The surface covered by this antibody Fv was a compact patch of UPF0146 protein AF_0739.1 from Archaeoglobus fulgidus, where two helices end and run through short loops into strands. Charged side chains lie there alongside glycines, which leave the main chain accessible.

Target: MFMLQIADYIAENYRGKVVEVGIGRFTAVAELLARRGFEVFATDVVERRAPEGCRFYVDDVTKPNLKIYEGASLIYSLRPPPELFSAIVEVSRKVGADCLIKPLYGDYMEARIVNYKGAQFYLIRRENYD

Starting Fv: VH: QVQLQESGPGLVKPSETLSLTCTVSGFSVSYFWLHWVRQAPGKGLEWLGVIRPGGKTYYNTPFTSRLTISVDTSKNQFSLKLSSVTAADTAVYYCAREFANMLDHWGQGTLVTVSS VL: EIVLTQSPDFQSVTPKEKVTITCRASQSVNTNLHWYQQKPDQSPKLLIKHASTLDSGIPSRFSGSGSGTDFTLTINSLEAEDAATYYCQQSSSNSVTFGQGTKLEIK

Here is the predicted structure of the unmutated complex.
Amino acid sequence: MFMLQIADYIAENYRGKVVEVGIGRFTAVAELLARRGFEVFATDVVERRAPEGCRFYVDDVTKPNLKIYEGASLIYSLRPPPELFSAIVEVSRKVGADCLIKPLYGDYMEARIVNYKGAQFYLIRRENYD
Amino acid sequence: QVQLQESGPGLVKPSETLSLTCTVSGFSVSYFWLHWVRQAPGKGLEWLGVIRPGGKTYYNTPFTSRLTISVDTSKNQFSLKLSSVTAADTAVYYCAREFANMLDHWGQGTLVTVSS
Amino acid sequence: EIVLTQSPDFQSVTPKEKVTITCRASQSVNTNLHWYQQKPDQSPKLLIKHASTLDSGIPSRFSGSGSGTDFTLTINSLEAEDAATYYCQQSSSNSVTFGQGTKLEIK
């Protein structure tokens, strides 16, 4: 429900290539973005079937293959564990992409909160990296 | 099938406003970046501007004061208005859809002549 | 503001020749560089996407290479139907830039 609002936000504010870190079993956001003209890459630490219309790569974001992420306008992760937040942000900074994280309940990060049609998530824009 | 088609007057008088509409099928104007590009006779492609999902627009610098791009979601159309035209604005005008940072589908183009 | 400069502006070519067209960006566009073919009285047609990937249905005699600022379109064994104007394009910002075009004519 609110996860699809995140897809709508991404579609309204970004273009081109996006990468979802930690795709898991919930593929609806990636598949919606692919239907809306995005080049969508999905990653996980375990082998998974590629979401429809997307590419999939096994990758550990703490030791990333940066080629997967190069050229992305946005790198995003839906409900990642908090120990991955800094790694996701670091990959995003290295390739010059914005970073969007939808955390699990109660998890916090030092970043701008966006409220979009009831969905809340953290957003770091590329111009705000040091 | 993804299709785009330009329509509008082929002749516009100097100082008036050039107005074109792009009618699309096979996708929704609400979900894609949508471009206008023109080509003066015998010349190269010149990007005019784009409208993104959510309605924000970006225009090529020489056109920022004269160009308006808009979308009509109920008709599945997007439009171009270029004010204060001169003979230098005579060109074939194309609408195009963006996919993955490229213009993957183009209209057939429509010639607009600016003449008295 | 990214400027794309193509070379050459014009080339007269013989069928079966190898033809090379270059595109230089004023600043890095990574691999966000695309090539279009435009035949007379037609709209542009996407040819090569992301520097090196052929679009669906494009003959294998076309290839692209490069990253960063220097890009090349190659036609191995030119056919008469390849006489056209070729454009490079980037959109790594909120804007789009086309190269000035390279016109190929058959000798």

One stretch of the patch runs from A11 to K17, the other from A34 to E39. Binder residues are marked HC (heavy chain) or LC (light chain), and unmarked residues are the target's. Numbering is sequential along each chain and follows no antibody scheme. All structures and binding outcomes here were predicted by computer, not measured. Each step was made on, and compared with, the best design so far, called the reference.

## Step 1: HC F99W/A100S and LC D55E

Two substitutions in CDR-H3 were combined with a longer acidic side chain in CDR-L2. The starting Fv had no reliable placement on the target, so the old residues had no assignable contacts. The variant ranked just as poorly. It could not be placed either, leaving no chemistry to interpret.

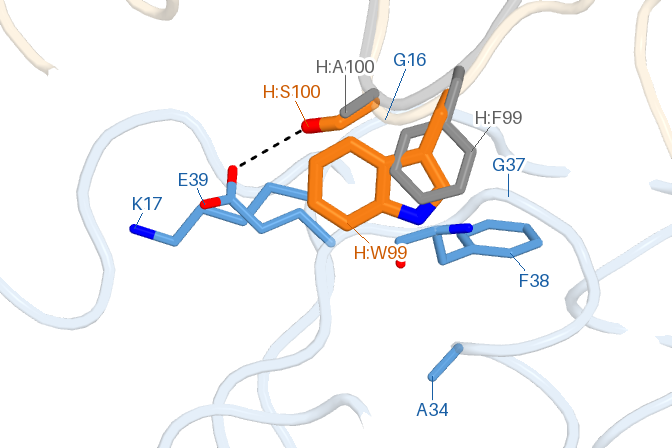
HC F99W/A100S, with old side chains in gray, new ones in orange, and target residues including G16, G37, F38 and E39 in blue. These views use one predicted model apiece and draw its polar contacts as dashes; a bond that most other predictions lack is treated as absent in the text.

## Step 2: HC Y31N

In CDR-H1, a tyrosine with no known partner became a small amide. The calculation was indifferent, and the binding mode remained uncertain.

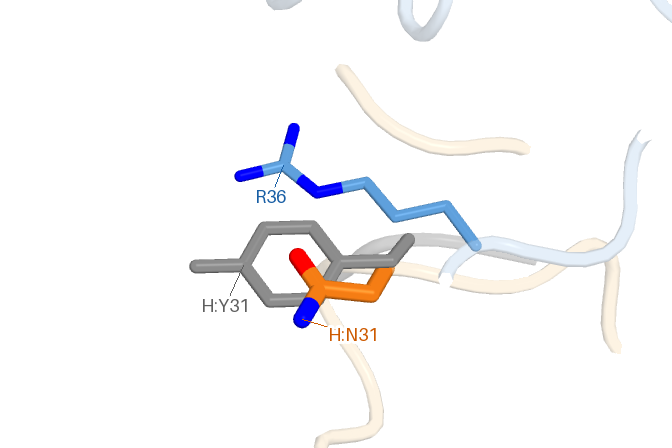
HC Y31N beside target R36.

## Step 3: HC Y31I

The same tyrosine was replaced by a branched, hydrophobic isoleucine. The ranking stayed equally low. Neither a polar nor an aliphatic replacement here had been enough to settle the Fv on the target.

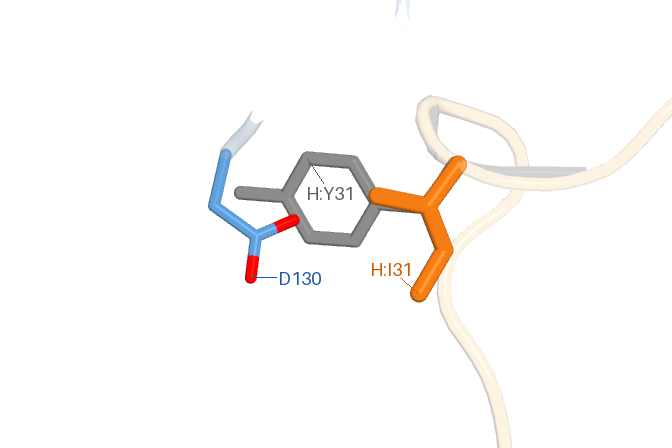
HC Y31I with target D130, the old binder overlaid on the new pose.

## Step 4: HC S30K/Y31N/A100G

This step put a lysine and an asparagine into CDR-H1 and a flexible glycine into CDR-H3, again at positions without established contacts. Predicted binding was as poor as before. No trustworthy complex emerged, and the starting Fv remained the reference.

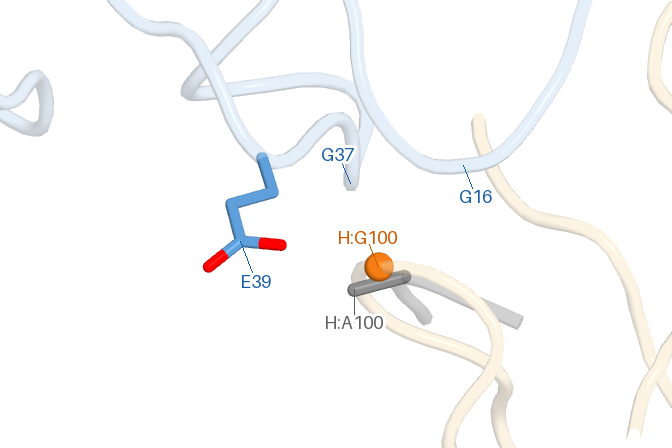
HC A100G with target G16, G37 and E39.

## Step 5: HC Y58N/F99W/A100S

The CDR-H3 pair from step 1 returned, now with an asparagine replacing a CDR-H2 tyrosine that likewise had no defined partner. The calculation strongly favored this combination, and it became the reference.

HC W99 lay against G37, F38 and E39. HC S100 touched G16, hydrogen-bonded to E39 and paired its backbone with that of G37. A flat ring and a small side chain plausibly suit a surface where glycines allow a close approach. HC N58 made no consistent contact. Because the same pair had achieved nothing alongside LC D55E, either HC Y58N helped indirectly or LC D55E had interfered, and no single substitution can take the credit.

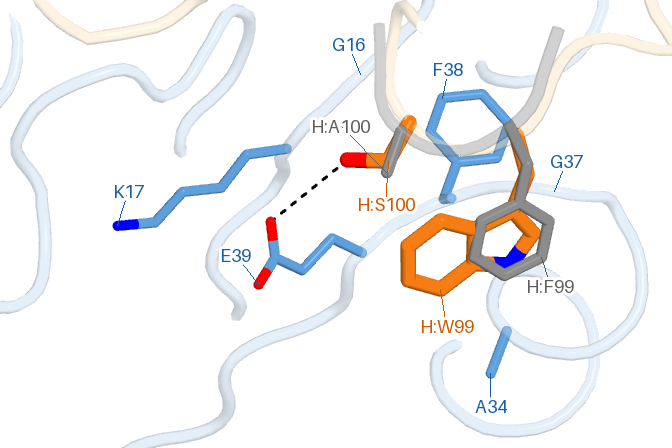
HC F99W/A100S with target residues including G16, G37, F38 and E39.

## Step 6: HC P53N

HC P53 in CDR-H2 had rested on A11 and E12, near the end of a target helix. Asparagine in its place ranked far lower, and the complex was no longer well defined. Proline restricts its backbone and offers a compact nonpolar face, so the substitution may have cost both loop shape and fit.

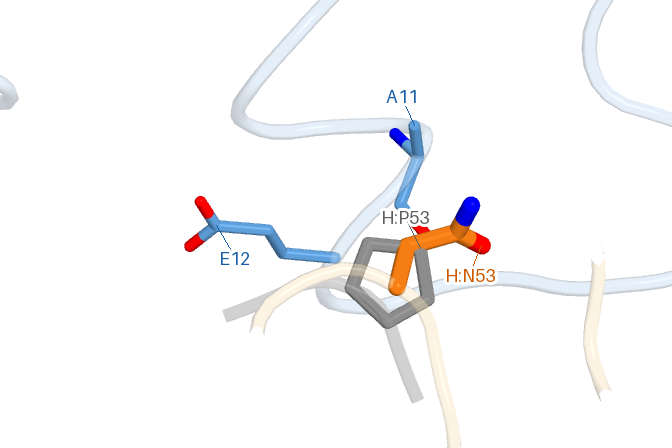
HC P53N beside target A11 and E12.

## Step 7: HC S100Y

Tyrosine replaced the serine that touched G16 and hydrogen-bonded to G37 and E39. This was predicted to weaken binding.

HC Y100 kept the backbone bond to G37 and leaned on G16, K17 and E39, while the LC S93 backbone gained a bond to R15. However, the hydrogen bond to E39 disappeared, HC F32 left G37, HC W99 left E39, and HC W33 lost its bond to the Y14 backbone. The larger ring probably made its contacts at its neighbors' expense.

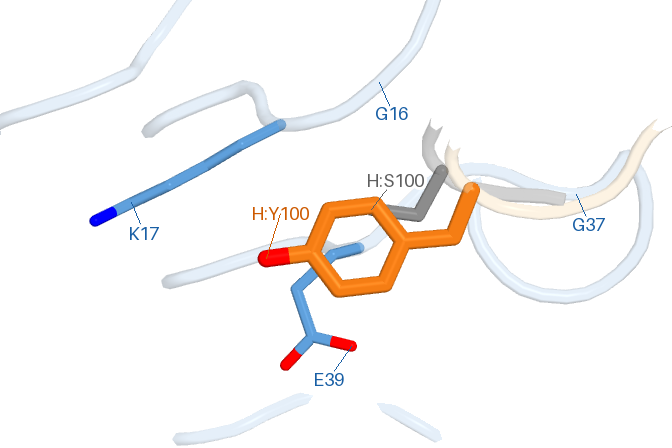
HC S100Y with target G16, K17, G37 and E39.

## Step 8: LC V96L

A CDR-L3 valine that only grazed R15 was lengthened to leucine. The variant ranked higher and was carried forward. LC L96 had no persistent target contact, so the contacts do not explain the gain. Better packing between the antibody's own loops is one possibility.

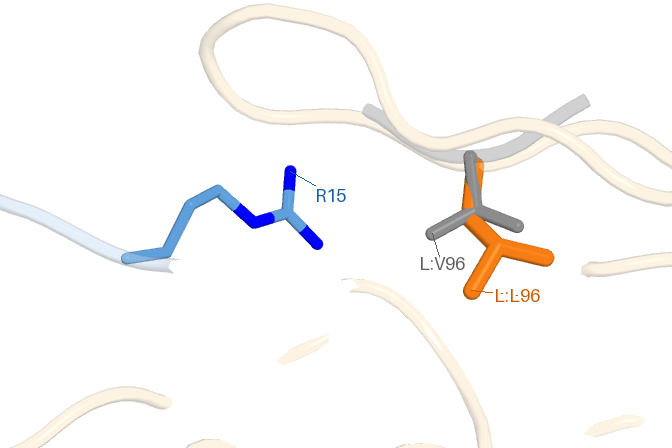
LC V96L with target R15.

## Step 9: HC P53H

The proline lying on A11 and E12 was next exchanged for histidine. The calculation strongly disfavored it.

HC H53 touched and hydrogen-bonded to E12 but no longer reached A11. HC F32, HC W99 and HC S100 picked up contacts, whereas the bonds from HC W33 to Y14 and from LC S92 to R15 were lost. Taken with step 6, this suggests that proline's shape mattered more than an added polar interaction.

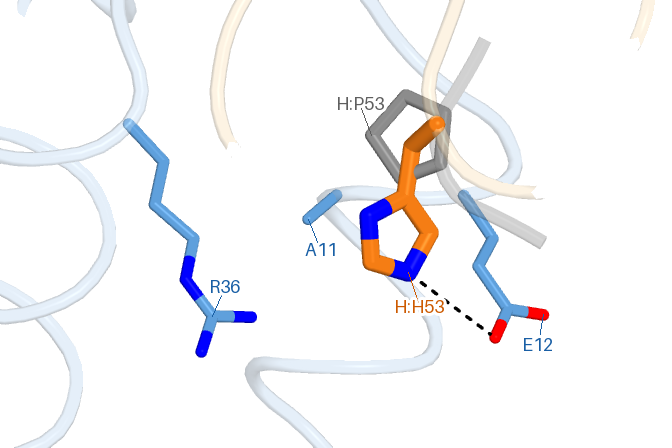
HC P53H with target A11, E12 and R36.

## Step 10: HC E98Y

HC E98 in CDR-H3 had formed a salt bridge with R15. Changing it to tyrosine was predicted to weaken binding greatly, and the Fv lost its clear placement. A bulky neutral ring cannot balance arginine's charge as a carboxylate does, which likely accounts for the drop.

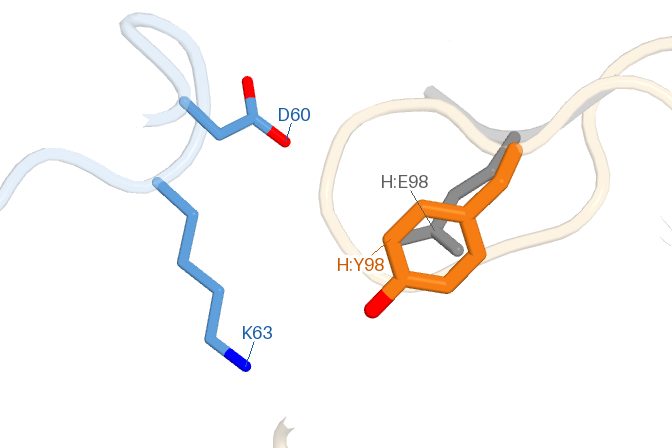
HC E98Y with target D60 and K63, the old binder overlaid on the new pose.

## Step 11: HC M102Y

Further along CDR-H3, a methionine with no regular target partner became tyrosine. The calculation favored the variant, making it the reference. HC Y102 also made no lasting contact, and HC S100 lost its hydrogen bond to E39, so that bond appeared dispensable. The contacts offer no reason for the gain, though the ring might have supported the loop from within.

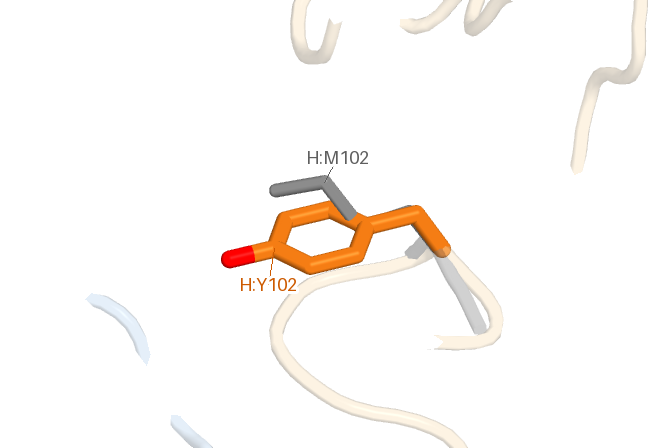
HC M102Y, with no target residue near enough to be drawn.

## Step 12: HC W33E

Glutamate replaced the CDR-H1 tryptophan that lay against Y14 and R15 and hydrogen-bonded to the Y14 backbone. The design ranked far lower, with no dependable binding mode. An acid near an arginine can look attractive, but R15 already had HC E98 as a partner. Losing the broad indole surface probably removed much of the support for this target loop.

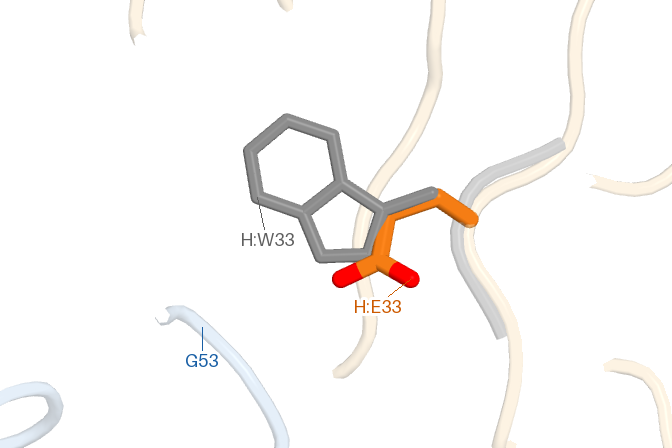
HC W33E with target G53, the old binder overlaid on the new pose.

## Step 13: HC Y31N/G54N/W99Y

Before these substitutions, HC Y31 rested on R36, HC G54 brushed E12 and HC W99 covered G37. Together they were strongly disfavored by the calculation.

The new residues kept those partners and added hydrogen bonds: HC N31 to R36, HC N54 to the E12 backbone and HC Y99 to the F38 backbone. HC S100 and LC H50 also bonded to E39. Meanwhile, packing of HC W33 on Y14 and of HC P53 on A11 was lost, as was the bond from HC R52 to the E12 backbone. The extra hydrogen bonds apparently could not offset a poorer fit, although this step alone could not assign blame.

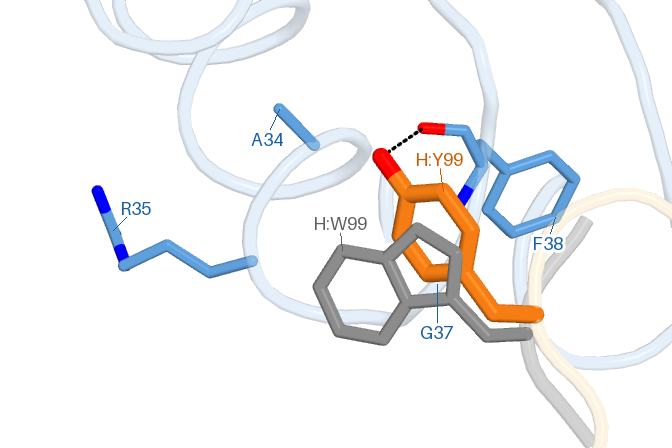
HC W99Y with target A34, R35, G37 and F38.

## Step 14: LC H50K

A CDR-L2 histidine at the fringe of E39 became lysine. Predicted binding was essentially unchanged, and the reference was kept.

LC K50 formed a salt bridge with E39, and HC S100 gained packing and a backbone bond with G16. HC W33 gave up Y14 and bonded to the A11 backbone instead, while HC R52 lost its bond to E12. Gains in one part of the patch seem to have been canceled by losses in another.

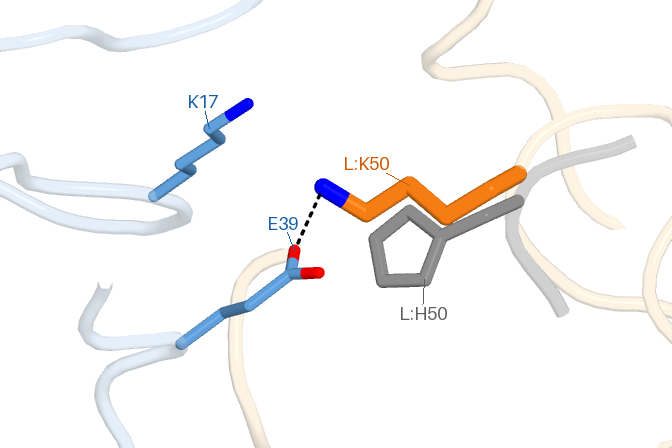
LC H50K beside target K17 and E39.

## Step 15: HC E98N and LC T31K/S95P

HC E98 had held R15 by its salt bridge and LC S95 by a backbone hydrogen bond, while LC T31 had no stable contact. With all three replaced, the variant ranked far lower and could not be positioned reliably. Loss of the charge is a plausible cause, in line with step 10, but proline could also have reshaped CDR-L3, and the effects were not separated.

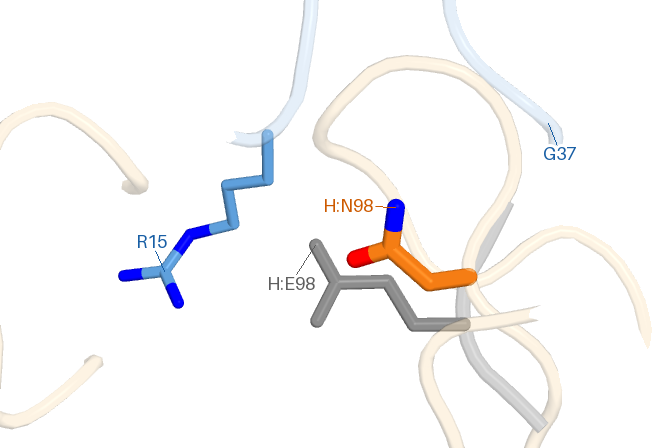
HC E98N with target R15 and G37.

## Step 16: HC N101V

Valine replaced a CDR-H3 asparagine that lightly touched R15, G16 and K17. It ranked slightly lower. HC V101 still grazed R15 and G16. Hydrogen bonds appeared from HC K56 to N13 and from HC S100 to G16 and E39, while LC S93 lost its bond to R15. A polar residue may suit these charged surroundings a little better, but the difference was small.

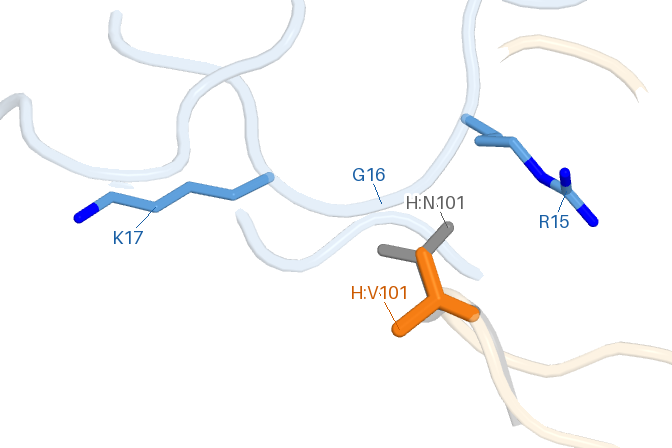
HC N101V with target R15, G16 and K17.

## Step 17: HC Y31N

The substitution from step 2 was repeated alone, now in a reference where HC Y31 lay against R36. The ranking hardly moved, and tyrosine was retained.

HC N31 still touched R36, HC W33 gained a bond to the A11 backbone, and LC S93 lost its bond to R15. An aromatic ring therefore seemed unnecessary here. The drop in step 13 more likely came from HC G54N, HC W99Y or the combination.

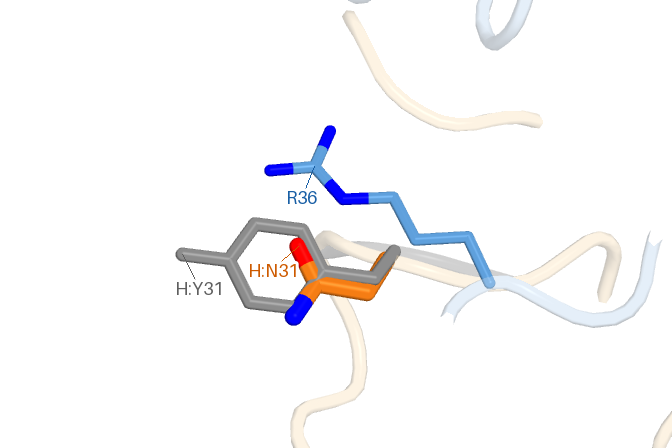
HC Y31N next to target R36.

## Step 18: HC E98L/S100I and LC T31V

Aliphatic side chains replaced the glutamate paired with R15, the serine backbone-bonded to G37 and a threonine with no consistent partner. The prediction was much weaker binding, without a credible docking arrangement. Leucine cannot form the salt bridge, and isoleucine may have crowded its neighbors as tyrosine seemed to in step 7, but neither effect was isolated.

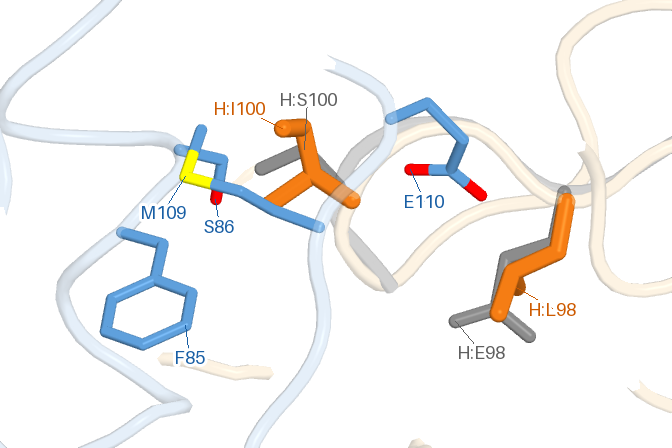
HC E98L/S100I with target F85, S86, M109 and E110, the old binder overlaid on the new pose.

## Step 19: HC W33Y/E98L and LC N94S

These positions all bordered R15: HC W33 covered it along with Y14, HC E98 balanced its charge, and LC N94 just reached it. The calculation heavily disfavored the variant, whose placement was too uncertain to interpret. Since the salt bridge was removed again, the step could not show whether tyrosine alone could stand in for HC W33.

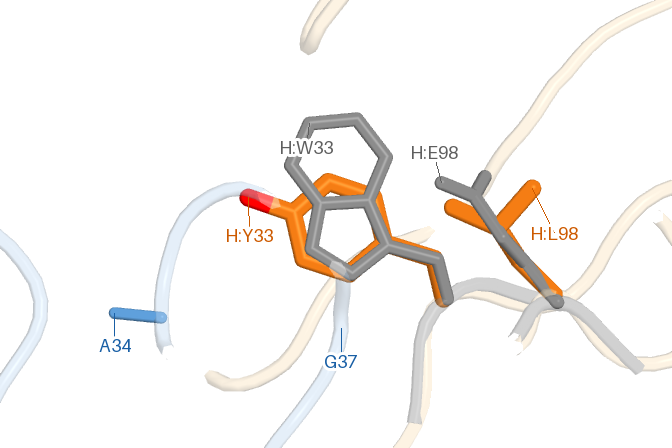
HC W33Y/E98L with target A34 and G37, the old binder overlaid on the new pose.

## The resulting design and what the predictions favor

The best design was the reference from step 11, carrying HC Y58N/F99W/A100S/M102Y and LC V96L. It ranked far higher than the starting Fv, and its interface was predicted with confidence.

Final Fv: VH: QVQLQESGPGLVKPSETLSLTCTVSGFSVSYFWLHWVRQAPGKGLEWLGVIRPGGKTNYNTPFTSRLTISVDTSKNQFSLKLSSVTAADTAVYYCAREWSNYLDHWGQGTLVTVSS VL: EIVLTQSPDFQSVTPKEKVTITCRASQSVNTNLHWYQQKPDQSPKLLIKHASTLDSGIPSRFSGSGSGTDFTLTINSLEAEDAATYYCQQSSSNSLTFGQGTKLEIK

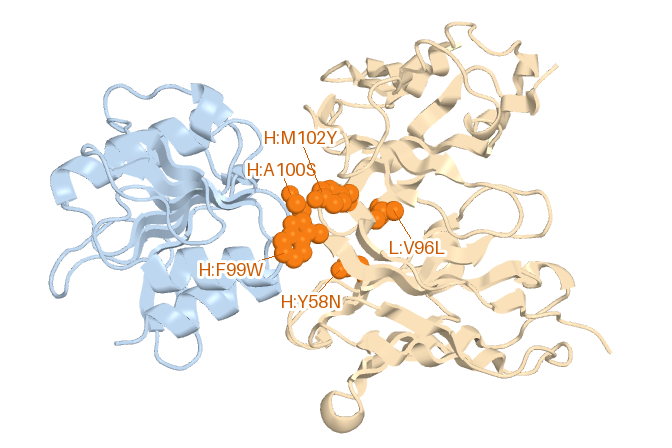
The whole final complex, with the target in pale blue, the binder in pale orange and side chains that differ from the start as orange spheres.

The predictions favored a binder organized around target R15, with an acid at HC 98 for the salt bridge, tryptophan at HC 33 against Y14 and R15, and backbone hydrogen bonds from LC S93 and LC S95. At the adjoining helix they favored proline at HC 53 on A11 and E12, accompanied by HC R52 bonding to the E12 backbone.

Over G37, the preferred arrangement was a broad aromatic at HC 99 and a small residue at HC 100 pairing backbone to backbone, though these arrived together with HC Y58N. HC Y31 and HC F32 covered R36, with asparagine tolerated at HC 31. Leucine at LC 96 and tyrosine at HC 102 were each favored without holding the target directly, so positions behind the interface deserve attention too.

The predictions argued against removing the charge at HC 98, putting an acid at HC 33, replacing the proline at HC 53 or adding bulk at HC 100. They also gave no reward for new hydrogen bonds or a salt bridge to E39 when these came at the cost of the existing fit along A11 to R15.